# Designing a minibinder against a head-tail adaptor protein

The target is a head-tail adaptor protein from Eubacteriales, or possibly one domain of it.

Target sequence: MSSWEADLFALTYEDRMSVKRHVEKTDEETGISNFNESIPVLDNIPCALSQKNEPTIGGDFPSIISTHRIFARPENDIKAGDLISVKRFSRVYEFVASEPFYYVSHVEIPVEKKERL

The starting binder has 63 residues and meets the target with two helices.

Starting sequence: MRRRFSRRFRRRLKRILKKIIKKLKRKLRELKKRRKNGSNEWLERQYRKVLRIVEKAVKELSQ

Predicted structure:
Amino acid sequence: MSSWEADLFALTYEDRMSVKRHVEKTDEETGISNFNESIPVLDNIPCALSQKNEPTIGGDFPSIISTHRIFARPENDIKAGDLISVKRFSRVYEFVASEPFYYVSHVEIPVEKKERL
Amino acid sequence: MRRRFSRRFRRRLKRILKKIIKKLKRKLRELKKRRKNGSNEWLERQYRKVLRIVEKAVKELSQ
């Protein structure tokens, strides 16, 4: 049974995320595992992408770091290392997930932007 | 469509939404107290957004 808070928060989710997860493939000759392949695990899930600028702590010079977080319904199973694409209108943003935090009302997913040059 | 609901249904829905408004306001007050001792800025903003949405819905049901 979902919480009334999760249902209400979902009314504000205007972005859509799609999630891929790396699968382990072990080389039989060397025994070395790698995670080169990914499979889709979630598609077109309502979410909210948020960017926050925060000052650094303990540095010699003042600086500002941009952090990105994704908020979604707490039923979404997200794992650290997941590849997340977020669609907002016609734009698509690519991220790598860190360990998510689960609450009754939502999941909070810290993400790092994938920069492709 | 807004005008397709019966008067009884609108009245019942309005009552339910007003109860939700009371719960949201209570949660927002609790978060404001915590803000003085710590921060959860996103969560407070989300409760405010949802409160606005529900209050608008009640207003529309009253017309």
């Amino acid at each position: 049974m979902s919480s009334w808070e999760a249902d209400l928060f979902a009314l504000t989710y205007e972005d859509r995320m799609s999630v891929k997860r790396h699968v382990e493939k072990t080389d039989e000759e060397t025994g070395i595992s790698n995670f080169n392949e990914s499979i889709p695990v979630l598609d077109n899930i309502p979410c909210a992408l948020s960017q926050k600028n925060e000052p650094t702590i303990g540095g010699d010079f003042p600086s500002i770091i941009s952090t990105h977080r994704i908020f979604a319904r707490p039923e979404n199973d997200i794992k650290a290392g997941d590849l997340i694409s977020v669609k907002r209108f016609s734009r698509v943003y690519e991220f790598v997930a860190s360990e998510p935090f689960y609450y009754v009302s939502h999941v909070e997913i810290p993400v790092e932007k994938k920069e492709r040059l | 469509m807004r005008r397709r609901f019966s008067r009884r249904f609108r009245r019942r829905l309005k009552r339910i939404l007003k109860k939700i408004i009371k719960k949201l306001k209570r949660k927002l007050r609790e978060l404001k107290k915590r803000r003085k001792n710590g921060s959860n800025e996103w969560l407070e903003r989300q409760y405010r957004k949802v409160l606005r949405i529900v209050e608008k819905a009640v207003k529309e049901l009253s017309q």

The site combines a helical patch, including the target's Trp4, Glu5, Leu8, Phe9 and Thr12, with neighbouring strands and loops. Every structure and every effect on binding here is a computer's prediction, not a measurement. Each design mutates the current lead, initially the starting binder, and is compared with it.

## Facing the helical patch

Q: Val50, in the binder's second helix, rests against the target's Leu8 and Phe9. What does Val50Gly do?

A: It is predicted to diminish binding sharply, and the model cannot place the binder reliably. Glycine removes a hydrophobic side chain and tends to loosen helices, so both effects may contribute.

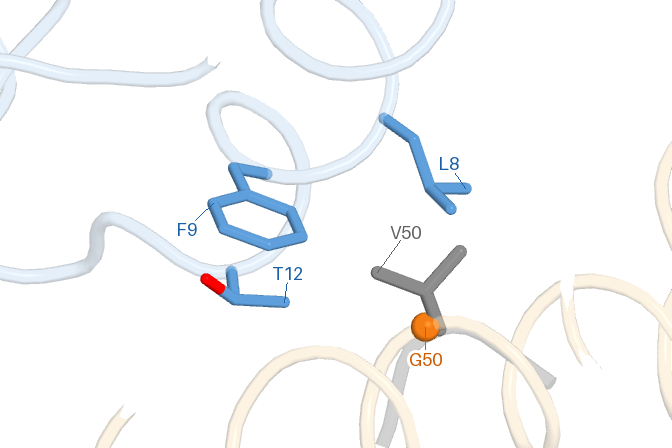
Val50Gly beside the target's Leu8, Phe9 and Thr12, with the old side chain gray, the new one orange and target residues blue. Each close-up shows one of several predicted models, with close polar atoms joined by dashes; a bond that most other predictions lack is treated as absent in the text.

Q: The binder's Lys23 lies against the target's Trp4, while its Gln46 touches the target's Phe9 and hydrogen-bonds to Thr12. What if Lys23Ala and Gln46Asn accompany Val50Gly?

A: Together they are predicted to diminish binding greatly, again leaving the placement uncertain. All three shorten contacting side chains, but Val50Gly alone is already costly, so we learn little about the others.

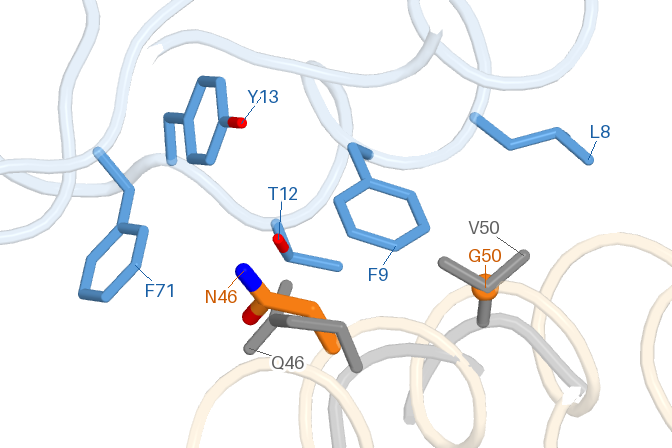
Gln46Asn and Val50Gly near the target's Leu8, Phe9, Thr12 and Tyr13.

## Around the start of the second helix

Q: The binder's Gly38 has no steady contact with the target. How does Gly38Trp fare?

A: It is predicted to boost binding greatly, and this design becomes the current lead. The tryptophan hydrogen-bonds to the target's Ser50 and lies against Ser50, Gln51, Lys52, Thr67, His68 and Arg69. The binder's Ser39 also gains a hydrogen bond to the target's Glu108, and its Leu43 reaches the target's His106. A broad ring with a hydrogen-bond donor probably suits these polar strands, anchoring the helix at a new point.

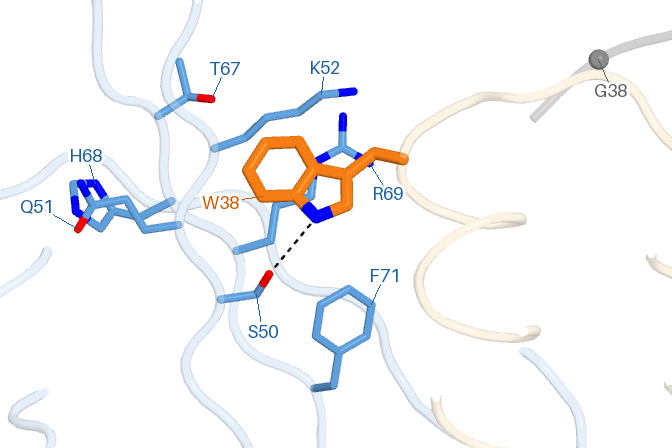
Gly38Trp among the target's Ser50, Gln51, Lys52, Thr67, His68 and Arg69, with the old binder laid onto the new pose.

Q: Next door, the binder's Ser39 hydrogen-bonds to the target's Glu108. What happens with Ser39Trp?

A: This mutation is predicted to diminish binding severely, and no dependable arrangement emerges. The ring may be too bulky for the space that serine occupies.

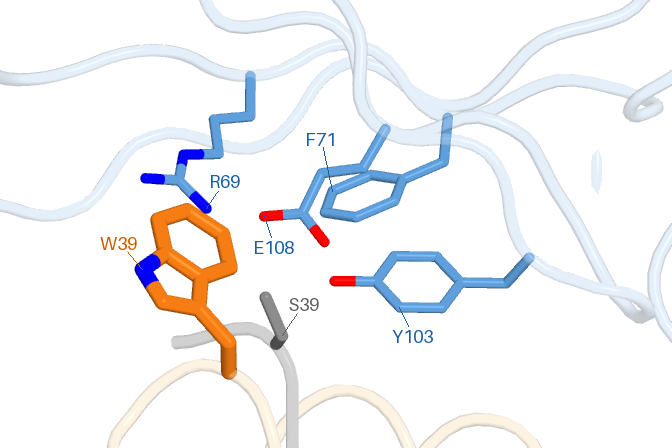
Ser39Trp near the target's Arg69, Phe71, Tyr103 and Glu108.

Q: The binder's Lys27 forms a salt bridge with the target's Glu5, Ser39 bonds to its Glu108, and Gln46 meets its Phe9 and Thr12. What about Lys27Leu, Ser39Asn and Gln46Met together?

A: The trio is predicted to diminish binding markedly, with the binder's position in doubt. Leucine cannot form a salt bridge and methionine hydrogen-bonds poorly, but we cannot separate the mutations' effects.

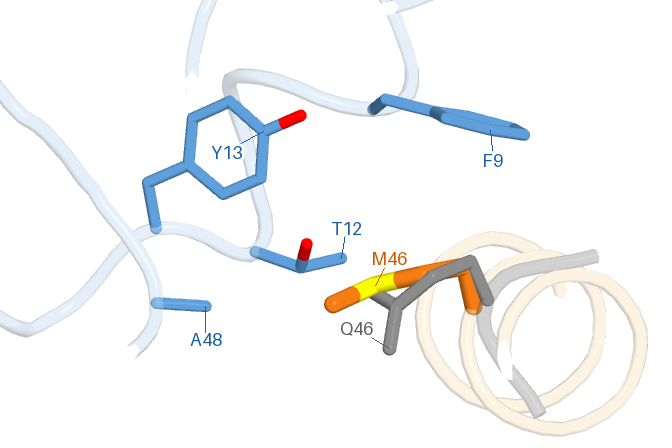
Gln46Met near the target's Phe9, Thr12, Tyr13 and Ala48.

## Both helices along the helical patch

Q: With Trp38 present, the binder's Val50 still rests against the target's Leu8 and Phe9. What does Val50Gly do now?

A: It is predicted to diminish binding, though less dramatically than before. Gly50 only grazes the target's Leu8, which the binder's Leu24 now touches. Trp38 plausibly holds the complex in place without making up for the missing valine.

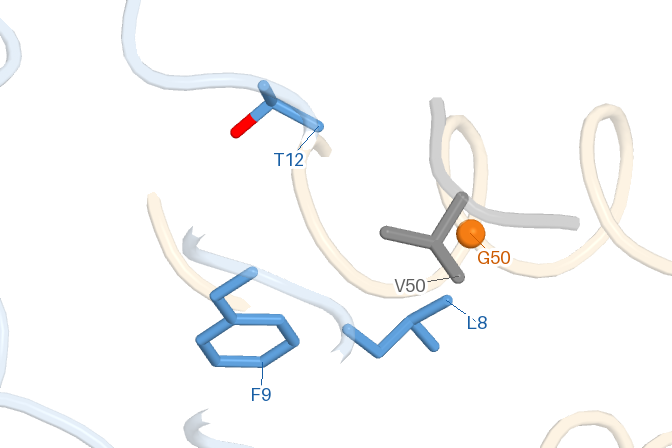
Val50Gly beside the target's Leu8, Phe9 and Thr12.

Q: The binder's own Phe9, in its first helix, has no steady target contact. Its Leu24 touches the target's Trp4, and its Gln46 meets the target's Phe9 and Thr12. How do Phe9Gln, Leu24Ile and Gln46Arg fare?

A: The combination is predicted to boost binding, and all three mutations enter the current lead. Gln9 makes no steady contact, while Ile24 stays against the target's Trp4, joined by the binder's Ile20. Arg46 lies along the target's Phe9 and Thr12, hydrogen-bonding to both the side chain and backbone of Thr12. Arginine's reach may help, but no single mutation can take the credit.

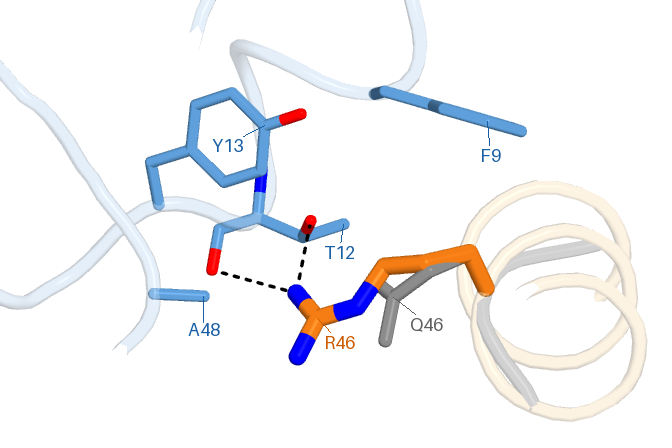
Gln46Arg beside the target's Phe9, Thr12 and Tyr13.

Q: The binder's Lys27 pairs with the target's Glu5. What does Lys27Arg change?

A: Predicted binding is essentially unchanged, so the lead keeps lysine. Arginine forms the same salt bridge, suggesting that either positive side chain serves.

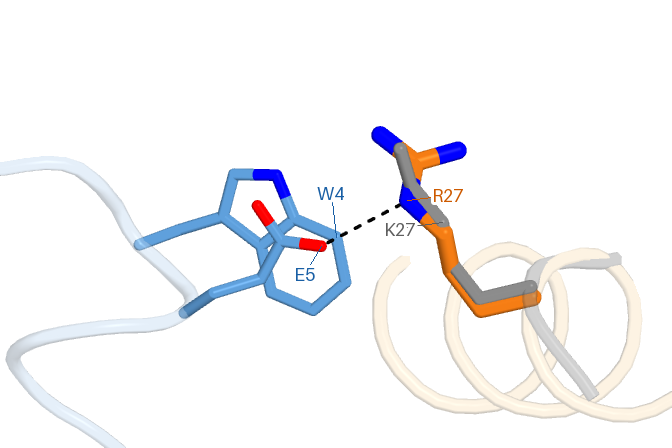
Lys27Arg beside the target's Trp4 and Glu5.

## The strands and the adjoining patch

Q: The binder's Ser39 still bonds to the target's Glu108. What does Ser39Asn do alone?

A: It is predicted to leave binding about level, and serine stays. Asn39 touches the target's Tyr103 and Glu108 and hydrogen-bonds to His106. The binder's Trp38 gains the target's Phe71, while its Ile20 loses the target's Trp4. A small polar residue apparently can switch partners here at little cost.

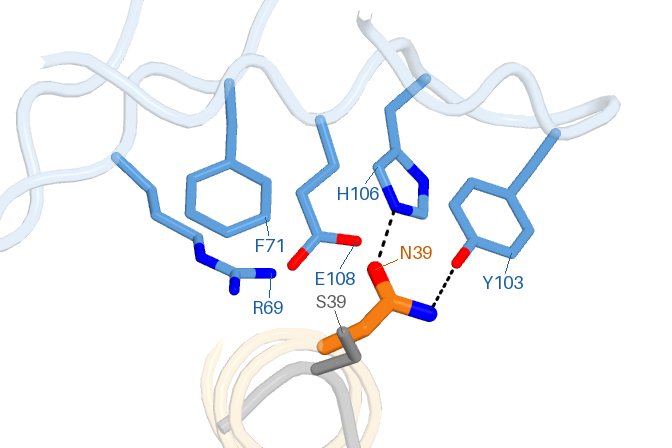
Ser39Asn near the target's Tyr103, His106 and Glu108.

Q: The binder's Trp38 spreads across the target's strands and hydrogen-bonds to Ser50. What follows from Trp38Gly?

A: The reversal is predicted to diminish binding steeply. Gly38 makes no steady contact, and the binder's Ile24, Lys27 and Ser39 lose their links to the target's Trp4, Glu5 and Glu108, respectively. The binder's Trp42 picks up the target's Ser50 and Gln51, while its Glu41 comes near the like-charged Glu54 of the target. Trp38 therefore seems to position the whole binder.

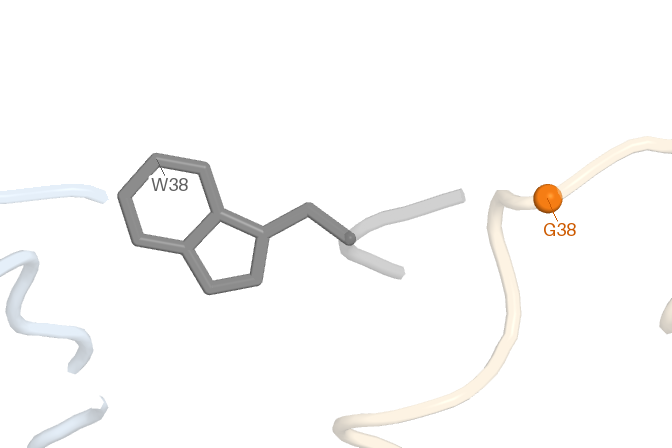
Trp38Gly, with the old binder laid onto the new pose and no target residue close enough to be drawn.

Q: The binder's Leu43 touches the target's Phe9 and His106. How does Leu43Arg compare?

A: Little change in binding is predicted, and leucine remains. Arg43 keeps the target's Phe9 but loses His106. Its long hydrocarbon stem may stand in for leucine against the aromatic ring.

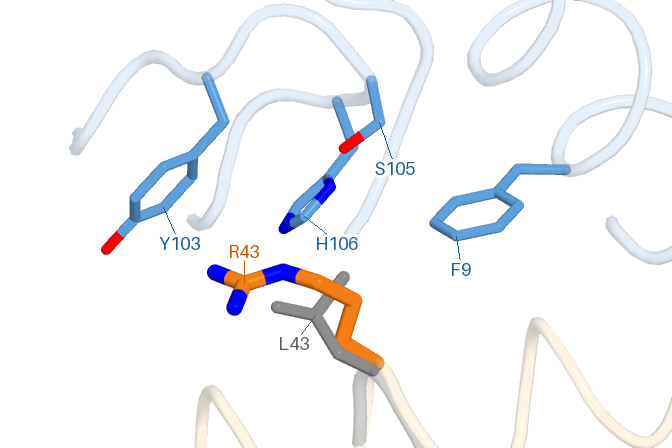
Leu43Arg near the target's Phe9, Ser105 and His106.

Q: The binder's Ile20 touches the target's Trp4, Leu43 touches its Phe9 and His106, and Ile53 brushes its Thr12. What do Ile20Thr, Leu43Asn and Ile53Ala do together?

A: They are predicted to diminish binding heavily. Thr20 still meets the target's Trp4, Asn43 hydrogen-bonds to its His106 but leaves Phe9, and Ala53 has no steady contact. The binder's Arg46 also loses its bond to the backbone of the target's Thr12. Reduced hydrophobic surface is a plausible shared cause.

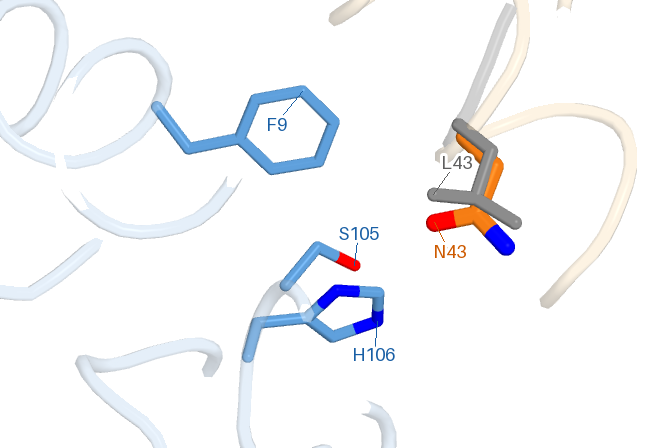
Leu43Asn near the target's Phe9, Ser105 and His106.

Q: The binder's Ile24, Lys27 and Ser39 meet the target's Trp4, Glu5 and Glu108, respectively. What about Ile24Met, Lys27Arg and Ser39Ala?

A: This set is predicted to diminish binding greatly. Met24 and Arg27 keep their partners, but Ala39 only skims the target's Glu108. Since Lys27Arg alone is neutral, suspicion falls on the lost hydrogen bond, the methionine or the combination.

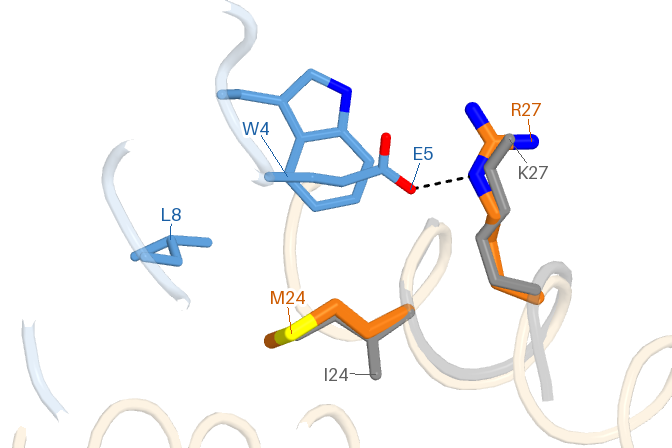
Lys27Arg and Ile24Met beside the target's Trp4, Glu5 and Leu8.

## Along the second helix

Q: The binder's Glu41 forms a salt bridge with the target's Lys52. What is the effect of Glu41Ile?

A: Binding is predicted to hold roughly steady, and the lead keeps glutamate. Ile41 has no steady target contact. The bridge may be worth little because water competes for both charges.

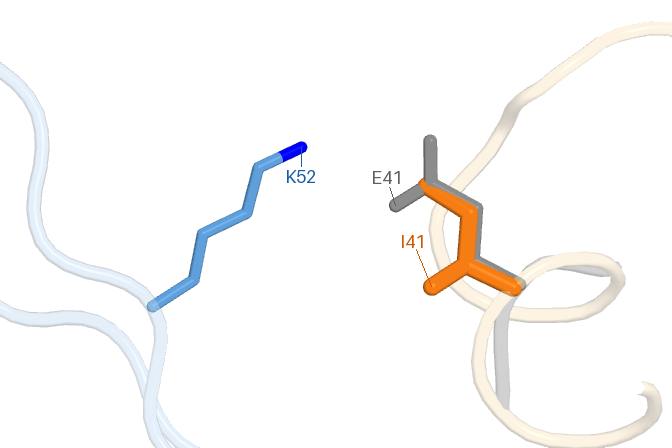
Glu41Ile near the target's Lys52.

Q: The binder's Leu43, Arg46 and Tyr47 all touch the target's Phe9. Leu43 also meets the target's His106, while Arg46 and Tyr47 hydrogen-bond to its Thr12 and Glu5, respectively. How do Leu43Ala, Arg46Tyr and Tyr47His fare?

A: They are predicted to diminish binding drastically, and the model settles on no trustworthy complex. Reshaping so much around the target's Phe9 probably spoils the fit, though individual effects are unknown.

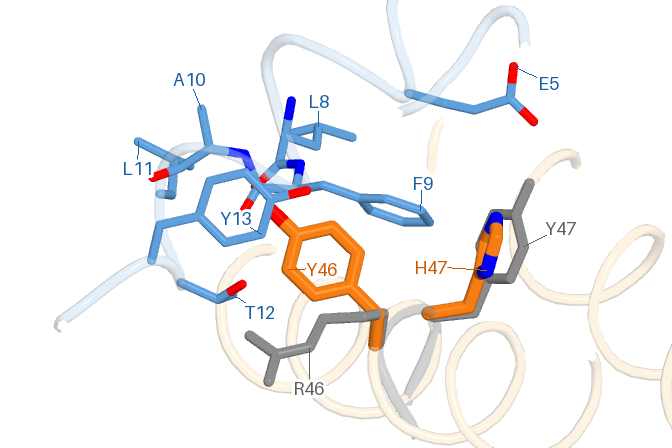
Arg46Tyr and Tyr47His near the target's Glu5, Phe9 and Thr12, with the variant laid onto the earlier design's pose.

Q: The binder's Arg45 just brushes the target's Ser50. What does Arg45Lys do?

A: The prediction is for much the same binding, so arginine stays. Lys45 makes no steady contact, and the original touch was probably too light to matter.

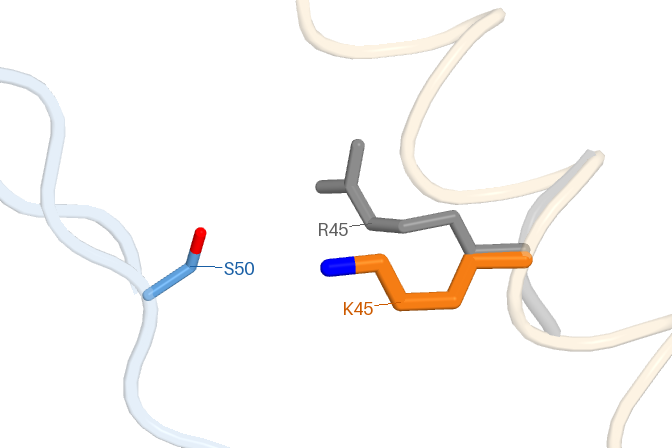
Arg45Lys near the target's Ser50.

Q: The binder's Tyr47 lies against the target's Glu5 and Phe9 and hydrogen-bonds to Glu5. What happens with Tyr47Met?

A: This one mutation is predicted to diminish binding sharply. Met47 retains only the target's Phe9. The binder's Ile24 and Lys27 lose the target's Trp4 and Glu5, and Trp38 loses its hydrogen bond to the target's Ser50. New contacts, from the binder's Ile20 to the target's Leu8 and from Trp42 to the target's Ser50 and Gln51, suggest a shifted binder. Tyrosine's ring and hydroxyl likely help fix its alignment.

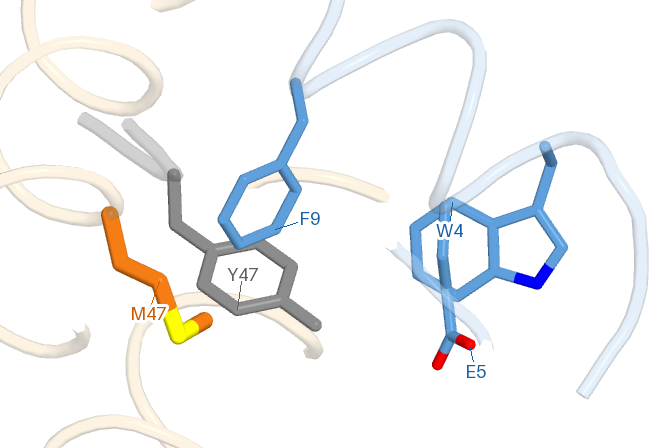
Tyr47Met beside the target's Trp4, Glu5 and Phe9.

Q: The binder's Trp38 covers the target's strands, Ser39 bonds to its Glu108, and Val50 touches its Leu8 and Phe9. What do Trp38Gly, Ser39Lys and Val50Leu do?

A: Together they are predicted to diminish binding severely, leaving the binder's placement unresolved. Losing Trp38 could be explanation enough, so lysine and leucine cannot be judged separately.

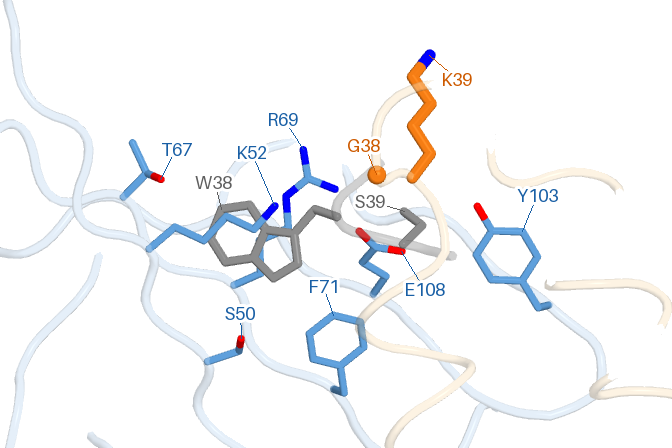
Trp38Gly and Ser39Lys near the target's Ser50, Lys52, Arg69 and Glu108, with the variant laid onto the earlier design's pose.

## The whole interface

The best design carries Phe9Gln, Leu24Ile, Gly38Trp and Gln46Arg. It is predicted to bind far better than the starting binder, with a confidently modelled interface.

Final sequence: MRRRFSRRQRRRLKRILKKIIKKIKRKLRELKKRRKNWSNEWLERRYRKVLRIVEKAVKELSQ

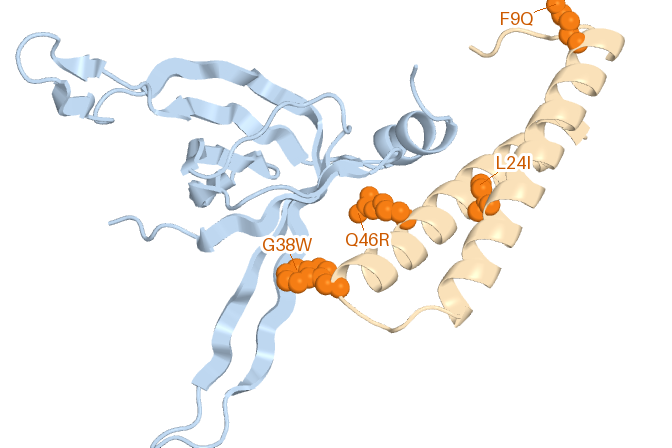
The final complex, with the target pale blue, the binder pale orange and side chains that differ from the start shown as orange spheres.

So what does this target want? The predictions favor tryptophan at binder position 38 against the strands, tyrosine at 47 bridging the target's Glu5 and Phe9, and valine at 50 against its Leu8 and Phe9. Position 39 suits a small polar side chain, serine or asparagine, and position 43 accepts leucine or arginine beside the target's Phe9.

The favored design also sets Trp42 against the target's aromatic residues and Arg46 against its Thr12, while Ile20, Lys23 and Ile24 cover its Trp4, although none of these is tested alone. Either lysine or arginine at binder position 27 pairs with the target's Glu5, and positions 41 and 45 appear forgiving.

The predictions argue against glycine at 38 or 50, tryptophan at 39, methionine at 47, and shrinking several contacting side chains at once.